# Substitutions in a nanobody directed at a DUF551 domain-containing protein

A loop phenylalanine, set between two aspartates, was the most distinctive residue of the site on the target, a DUF551 domain-containing protein. Other aromatic and acidic side chains surrounded it. All structures and binding outcomes described here were predicted by computation, and none came from an assay.

Target sequence: MINRIKLEHILEYARQQRHIGQHCKIPPGDMVEIMEIAMRKAGNSPVTPDGWISCSERMPEKYDFDIWVFSPSRGVLDGLQWDGSMFTDDEYQFVIHDATHWMRKVYPAAPQQDGE

Starting nanobody: QLQLVESGGGLVQAGGSLRLSCTASGFSNRMGWFRQGPGKEREFVASINVAKGITYYADSVKGRFTISRDNAKNTLYLQMNSLKSEDTAVYYCAALVRTPTPSGGPYSTTTYWGKGTRVTVSS

Co-folded model of the target and the binder:
């Protein structure tokens, strides 16, 4: 778990590396935790009115194809899956790089008539 | 119009097994199983890429459930072993069908669903 002091040290290190034009060497576990914190802070109210989930908050299960994906450049998209790295169709012919939100598709239950 | 018909649901004791079947009226390269338990949202169970024969599972069923397809019969299966009370749900077969977009853009898709088959796991 990264605390504020560790975050401050990492930030100062990253500023120094940027100043000298070097890449940062940050352990992957620390990088993931930092990104998760930043994503939570950007969405500190995680519930949306329409049930959309921010990609910065969490991603869908891999290869679940029962989702809507929102792209600012293309709108609401069907038929895409998260493969662990990108949203794509099942043949990688249509890859979305700017998805910001997703949600589970909601289907109303079929009306049931009495005496079914 | 793609029609999907599930069968094989029923009552089974915990630890038991069931095999669900889904017969499709046409071809789809991406098929899968989803389920909805009492008071829960529908959740992903398993899917298959038919052409590549690659299968995917939700963590909650990995190692216990096996998705497969008989291409000659156009039938999707879900073998469910080591069933738990938490597996109680209506199980839905689903198929993703791509359609060409008239405007020349990327493919459009439609997901077809069966009516579901009920599985009840008792202790």
């Amino acid at each position: 778990m990264i605390n504020r002091i560790k975050l401050e040290h990492i930030l100062e290190y990253a500023r120094q590396q940027r100043h000298i034009g070097q890449h940062c060497k940050i352990p992957p576990g620390d990088m993931v935790e930092i990104m998760e914190i930043a994503m939570r802070k950007a969405g500190n109210s995680p519930v949306t009115p329409d049930g959309w989930i921010s990609c910065s908050e969490r991603m869908p299960e891999k290869y679940d194809f029962d989702i809507w994906v929102f792209s600012p450049s293309r709108g609401v998209l069907d038929g895409l899956q998260w493969d662990g790295s990108m949203f794509t169709d099942d043949e990688y012919q249509f890859v979305i790089h700017d998805a910001t939100h997703w949600m589970r598709k909601v289907y109303p239950a079929a009306p049931q008539q009495d005496g079914e | 119009q793609l029609q999907l018909v599930e069968s094989g649901g029923g009552l089974v004791q915990a630890g038991g097994s069931l095999r669900l079947s889904c017969t499709a009226s046409g071809f789809s390269n991406r098929m899968g199983w989803f389920r909805q338990g009492p008071g829960k949202e529908r959740e992903f169970v398993a899917s298959i890429n038919v052409a590549k024969g690659i299968t995917y599972y939700a963590d909650s069923v990995k190692g216990r459930f096996t998705i497969s397809r008989d291409n000659a019969k156009n039938t999707l299966y879900l073998q469910m072993n080591s069933l738990k009370s938490e597996d109680t749900a209506v199980y839905y077969c689903a198929a993703l069908v791509r359609t060409p977009t008239p405007s020349g853009g990327p493919y459009s898709t439609t997901t077809y669903w069966g009516k579901g088959t009920r599985v009840t796991v008792s202790s």

Residues are numbered sequentially along each chain, not by an antibody scheme. In the starting model, that phenylalanine, target F65, lay against binder R30, F34, S47, A94 and L96. Binder F44 and Y56 touched target Y63, while binder R42 formed a salt bridge with target D66. Each candidate was made from, and compared with, the best design so far, called the baseline.

## S108K

Binder S108, in CDR3, had no persistent contact with the target. Lysine was predicted to be tolerated, with essentially no change in binding, and the baseline was kept. K108 found no lasting partner either, which probably explains why the added charge mattered so little.

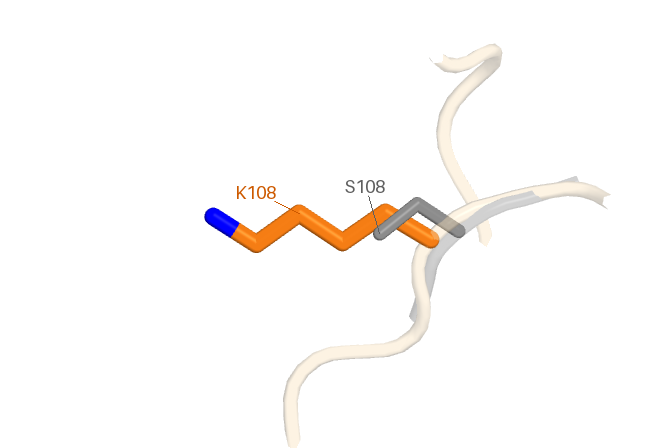
S108K, with the old binder laid onto the new pose, the old side chain gray and the new one orange; target residues, blue in close-ups, are too distant to appear here. These views use one predicted model apiece and draw its polar contacts as dashes; the text counts only contacts that most of the models share.

## S47D, Y56W and T109Q

Binder S47 and Y56 flanked CDR2. The serine hydrogen-bonded to the backbone of target Y63 and touched F65, and the tyrosine rested against target Y63. In CDR3, binder T109 made packing contacts and hydrogen bonds with target D78 and G79.

Predicted binding was weaker, and the substitutions were dropped. The model could not place this candidate reliably. A carboxylate beside an acidic loop may have been unfavorable, but the three effects could not be separated.

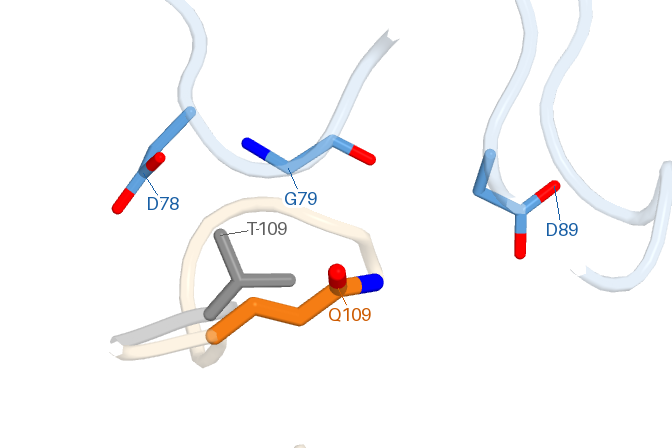
T109Q with target D78, G79 and D89.

## Y56I

Isoleucine replaced binder Y56, whose ring lay against target Y63. The candidate came out behind in the prediction and was not retained. Its docking was uncertain, but a short, branched side chain plausibly could not reproduce the broad contact between two aromatic residues.

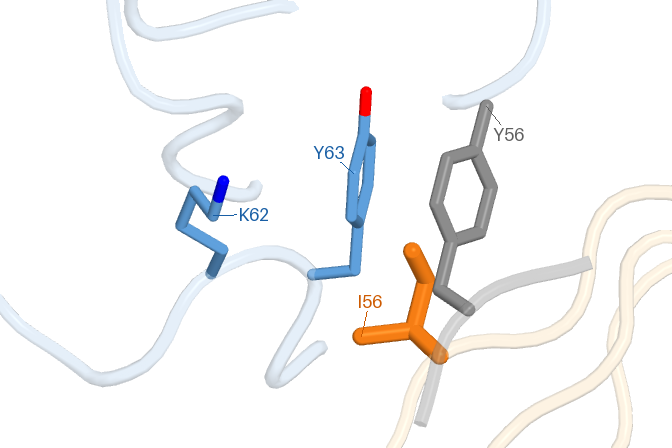
Y56I with target K62 and Y63.

## R98K

Binder R98, in CDR3, formed salt bridges with the acidic run of target D89, D90 and E91. With lysine there, predicted affinity rose, and this candidate became the baseline.

K98 kept only the bridge to target D90, while binder R30 gained a hydrogen bond to the backbone of target Y63. The local contacts alone did not explain the gain. The smaller cation may have let the rest of the interface settle more favorably.

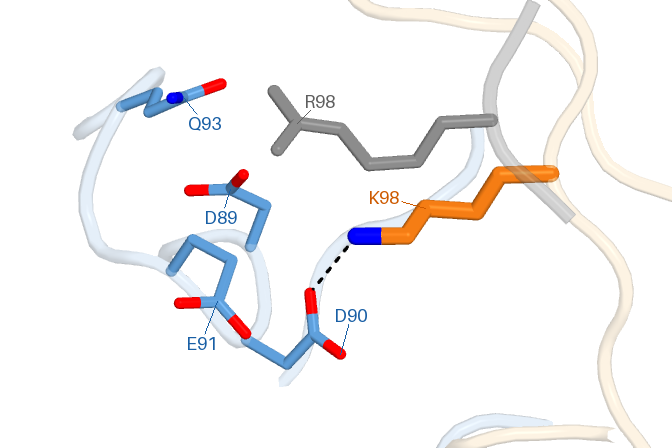
R98K with target D89, D90, E91 and Q93.

## T109I

In the new baseline, binder T109 lay against target D78 and hydrogen-bonded to D78 and K105. Isoleucine was predicted to be damaging, so threonine stayed.

I109 touched target D78 and G79 but made none of those hydrogen bonds. Binder R30 also lost its contacts with target D90 and the Y63 backbone, and binder R42 lost its bond to the backbone of target K105. Isoleucine is branched like threonine but lacks the hydroxyl, which this charged patch probably favored.

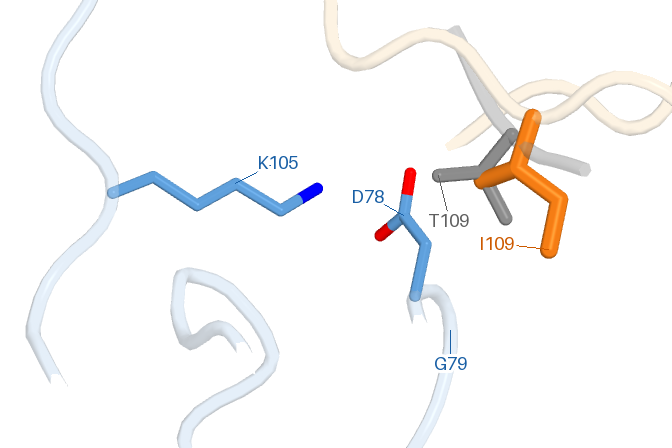
T109I with target D78, G79 and K105.

## R30N, N49Y and T109S

Binder R30, in CDR1, lay across target F65 and D90 and hydrogen-bonded to Q81 and the Y63 backbone. Binder N49, in CDR2, only grazed target D90, and binder T109 engaged target D78 and K105.

By the model, the triple substitution was far less likely to bind, and it was discarded. No dependable complex emerged. Loss of the arginine's reach was a plausible cause, although the bulky tyrosine or the smaller serine could also have contributed.

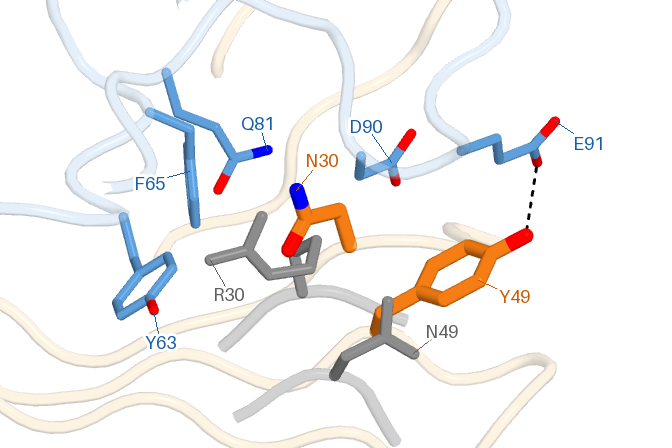
R30N and N49Y with target Y63, F65, Q81, D90 and E91.

## R30G

Glycine removed the side chain of binder R30, which had spanned target Y63, F65, Q81 and D90. Predicted affinity fell, and the baseline stood. The binding geometry was unresolved, but this isolated substitution suggested that the arginine mattered in itself, probably because it combined a long packing surface with a hydrogen-bonding tip.

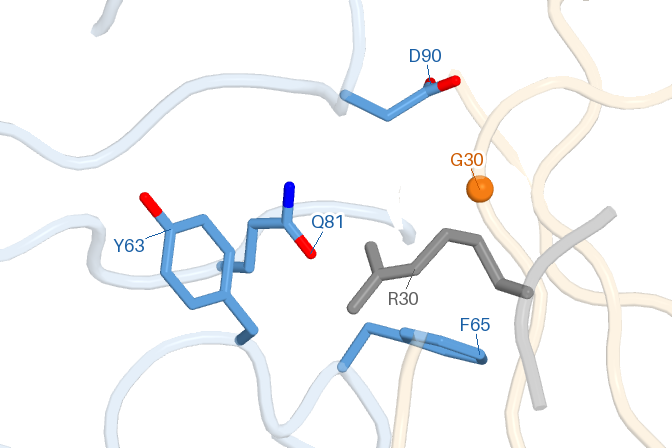
R30G with target Y63, F65, Q81 and D90.

## G32I

Binder G32, on the strand following CDR1, made only glancing contact with target F65. The isoleucine candidate came out behind in the prediction and was set aside. It had no well-defined bound position. The glycine may have left room for the target's ring that a branched side chain would occupy.

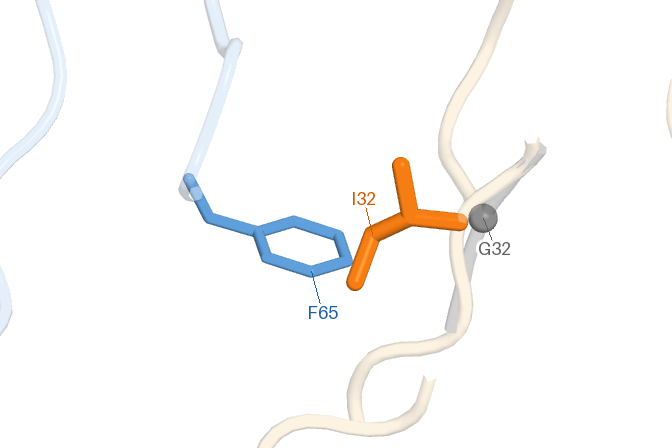
G32I with target F65, the variant laid onto the baseline's pose.

## R30P

Proline was placed at binder position 30, where arginine had touched target F65 and D90 and bonded to Y63 and Q81. Predicted binding was much weaker, and arginine was retained. The model did not settle on a complex. Like glycine, proline lacks the arginine's reach and charge. It also restricts the backbone and removes an amide hydrogen, which may account for the larger penalty.

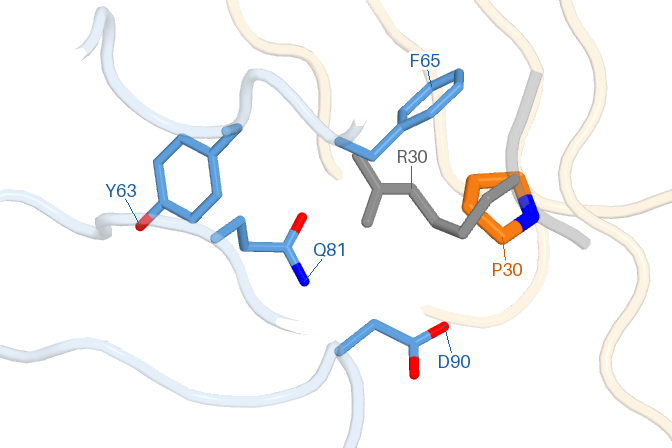
R30P with target Y63, F65, Q81 and D90, the variant laid onto the baseline's pose.

## G105L

Binder G105, within CDR3, had no stable partner on the target. Replacing it with leucine was predicted to be damaging, and the substitution was not kept.

L105 packed against target F94, but neighboring binder P106 lost its own contact with that ring. The leucine thus appeared to trade one hydrophobic contact for another, perhaps while disturbing a turn that suited glycine.

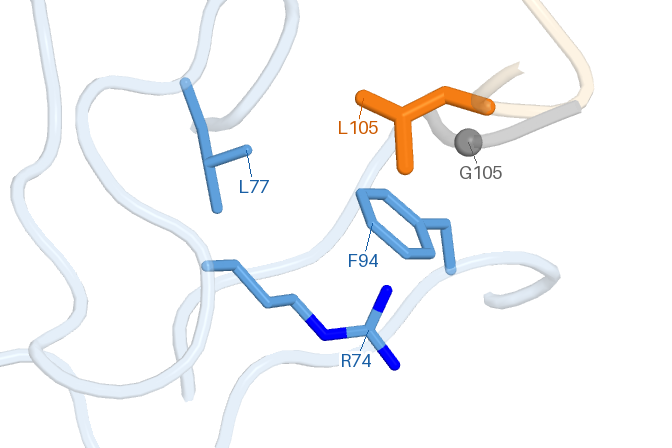
G105L with target R74, L77 and F94.

## K98N, Y107L and T109R

These substitutions all fell in CDR3. Binder K98 had paired with target D90, binder Y107 had touched and hydrogen-bonded to target D89, and binder T109 had bonded to target D78 and K105.

Predicted affinity fell sharply, leaving the baseline unchanged. No trustworthy arrangement of the chains was obtained. Disturbing several polar contacts with the acidic surface at once was a likely cause, though no single substitution could be blamed.

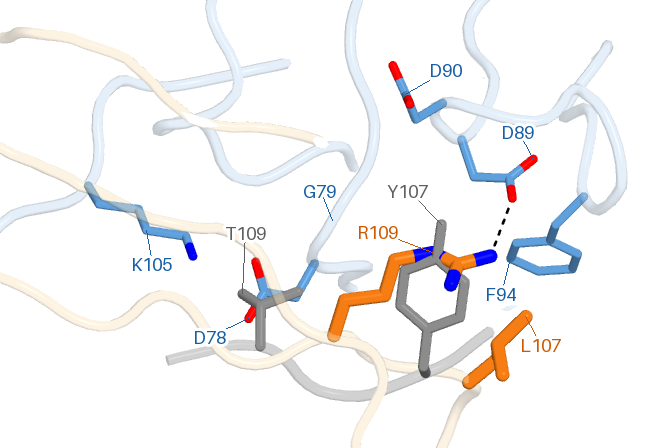
T109R and Y107L with target D78, G79, D89, D90, F94 and K105.

## K98H

Histidine replaced binder K98, the salt-bridge partner of target D90. The model judged this candidate less likely to bind, so lysine remained. The new contacts could not be assigned with confidence. Histidine is shorter than lysine or arginine and mostly uncharged at neutral pH, so it probably paired poorly with the acidic loop.

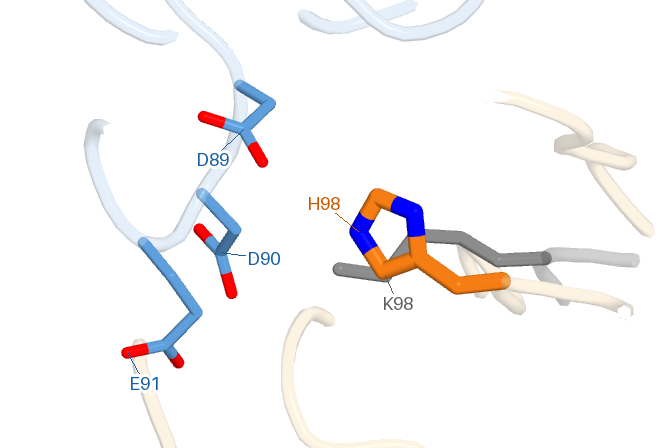
K98H with target D89, D90 and E91.

## S47V

Binder S47 touched target F65 and hydrogen-bonded to the backbone of target Y63. Valine gave weaker predicted binding and was not carried forward.

V47 packed against both target rings but lacked the hydrogen bond, and binder R30 and F44 lost their contacts with target Y63. The extra bulk may have displaced this target loop from its other partners.

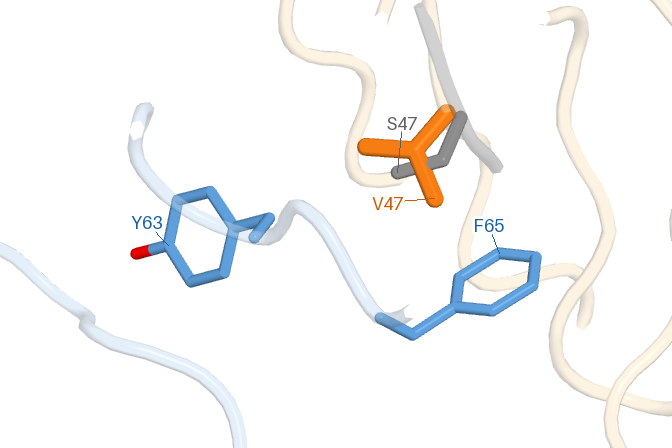
S47V with target Y63 and F65.

## N29H, K52R and S108K

Binder N29, in CDR1, hydrogen-bonded to target D90. Binder K52, in CDR2, only brushed target D90 and E91, and binder S108 now lay at the margin of target D78. Together, the substitutions came out far ahead in the prediction, and all three entered the baseline.

R52 packed against target E91 and formed a salt bridge with it. H29 had no lasting contact, and K108 remained marginal. Elsewhere, binder E41 gained a salt bridge with target R104 and binder F44 reached target F65, although binder E43 approached the like charge of target E61. Binder F44 lost its contact with target E61, and binder R42 and S47 lost their bonds to the backbones of target K105 and Y63, respectively.

The new pairing with target E91 offered a plausible explanation, especially as S108K had earlier been neutral alone. However, neither K52R nor N29H was tested separately, so the gain could be assigned only to the combination.

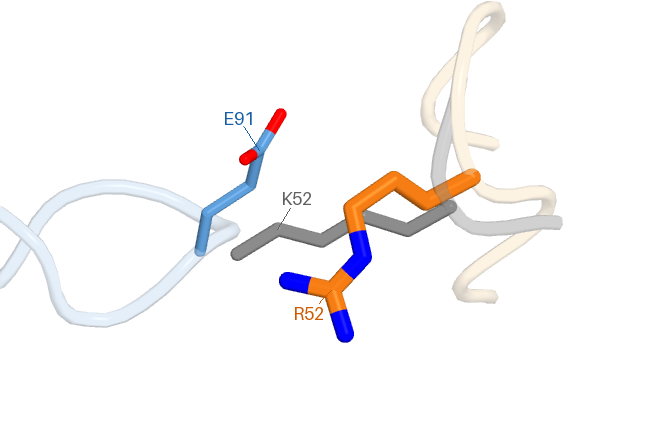
K52R with target E91, the old binder laid onto the new pose.

## R30E, L96G and K108T

Binder R30 now formed a salt bridge with target D90, besides touching F65 and bonding to Q81. Binder L96, near the start of CDR3, rested against target F65, and binder K108 scarcely reached target D78.

The combination was predicted to be severely damaging and was rejected. Its placement on the target was uncertain. Charge reversal beside target D90 and removal of a side chain beside F65 were both plausible causes, but their shares were unknown.

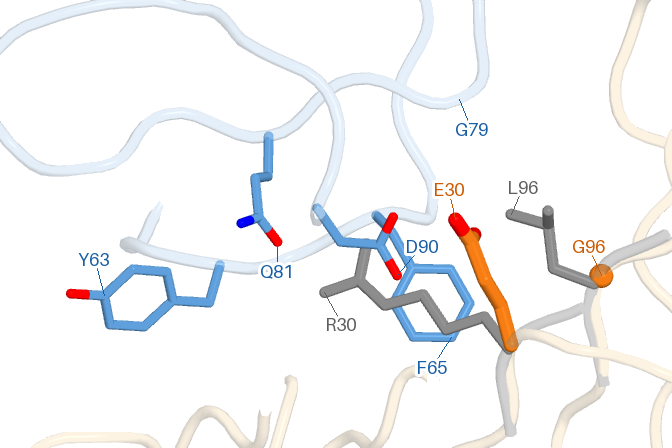
R30E and L96G with target Y63, F65, G79, Q81 and D90, the variant laid onto the baseline's pose.

## L96E

Glutamate replaced binder L96, which had packed against target F65. The substitution was predicted to be advantageous and joined the baseline.

E96 still touched target F65, presumably through its methylene groups, and binder R30 gained a hydrogen bond to the backbone of target G79. Binder F34 and A94 lost their packing against target D64 and F65, respectively, and the bridge from binder E41 to target R104 disappeared. These mixed changes did not clearly explain the gain. One possibility was that the carboxylate helped to orient binder R30.

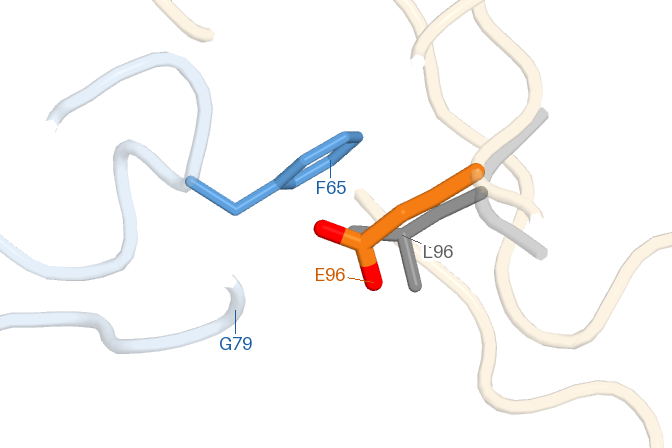
L96E with target F65 and G79.

## A94E

Binder A94, at the base of CDR3, by now made only slight contact with target F65. Predicted affinity fell with glutamate, and alanine was kept.

E94 packed against target F65, so the loss was not evident from contacts alone. The carboxylate may have been partly buried, or repelled by target D66 and binder E96. The same residue type thus fared differently at two positions beside the same ring.

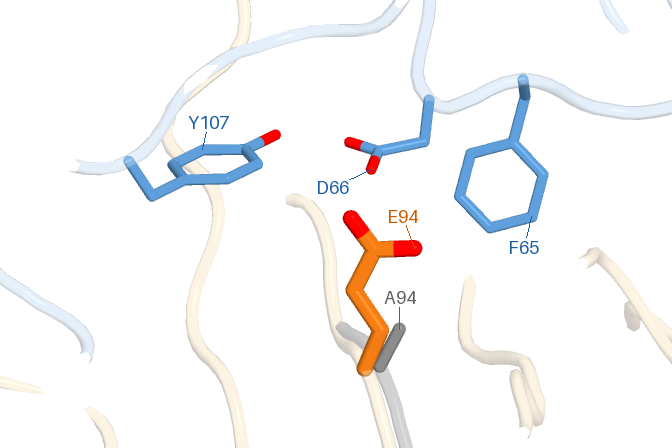
A94E with target F65, D66 and Y107.

## The final design and the preferences of the site

The best design carried N29H, K52R, L96E, R98K and S108K. Its predicted binding was far stronger than that of the starting nanobody, and its interface was modelled with confidence.

Final nanobody: QLQLVESGGGLVQAGGSLRLSCTASGFSHRMGWFRQGPGKEREFVASINVARGITYYADSVKGRFTISRDNAKNTLYLQMNSLKSEDTAVYYCAAEVKTPTPSGGPYKTTTYWGKGTRVTVSS

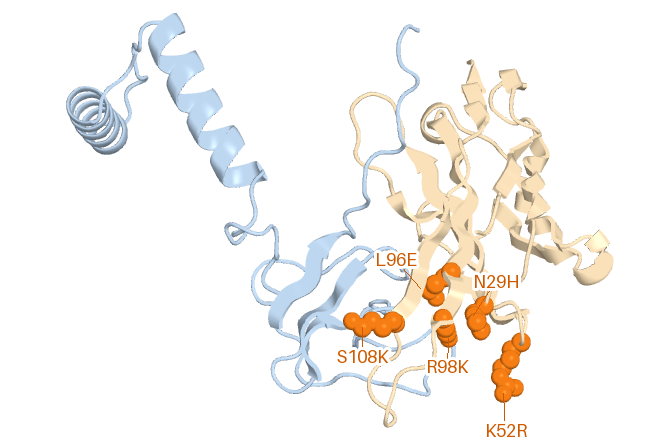
The final complex, with the target pale blue, the binder pale orange and side chains that differ from the start shown as orange spheres.

The predictions favored a binder that enclosed target F65 without crowding it. Binder R30, F34, F44, S47 and E96 lined that ring, with glutamate preferred to leucine at position 96, and small residues preferred to the alternatives tried at 32, 47 and 94. Ring-bearing side chains extended the packing: binder Y56 and F44 met target Y63, binder W113 met target Y107, and binder P106 met target L77 and F94.

Around this center, the predictions favored cations and hydrogen-bonding groups facing the target's acids. Binder R30 paired with target D90, binder R42 with target D66, and binder R52 with target E91. Binder N49 bonded to target D90 and E91, and binder T109 to target D78 and K105, while binder D59 paired with target K62. Lysine was the best residue tried at binder position 98, although its salt bridge was not among the final contacts.

In the binder, the predictions argued against replacing R30, exchanging Y56 or T109 for isoleucine, giving up the positive charge at 98, or putting glutamate at 94. Added hydrophobic bulk at 32, 47 or 105 was also disfavored, even where it created a new contact.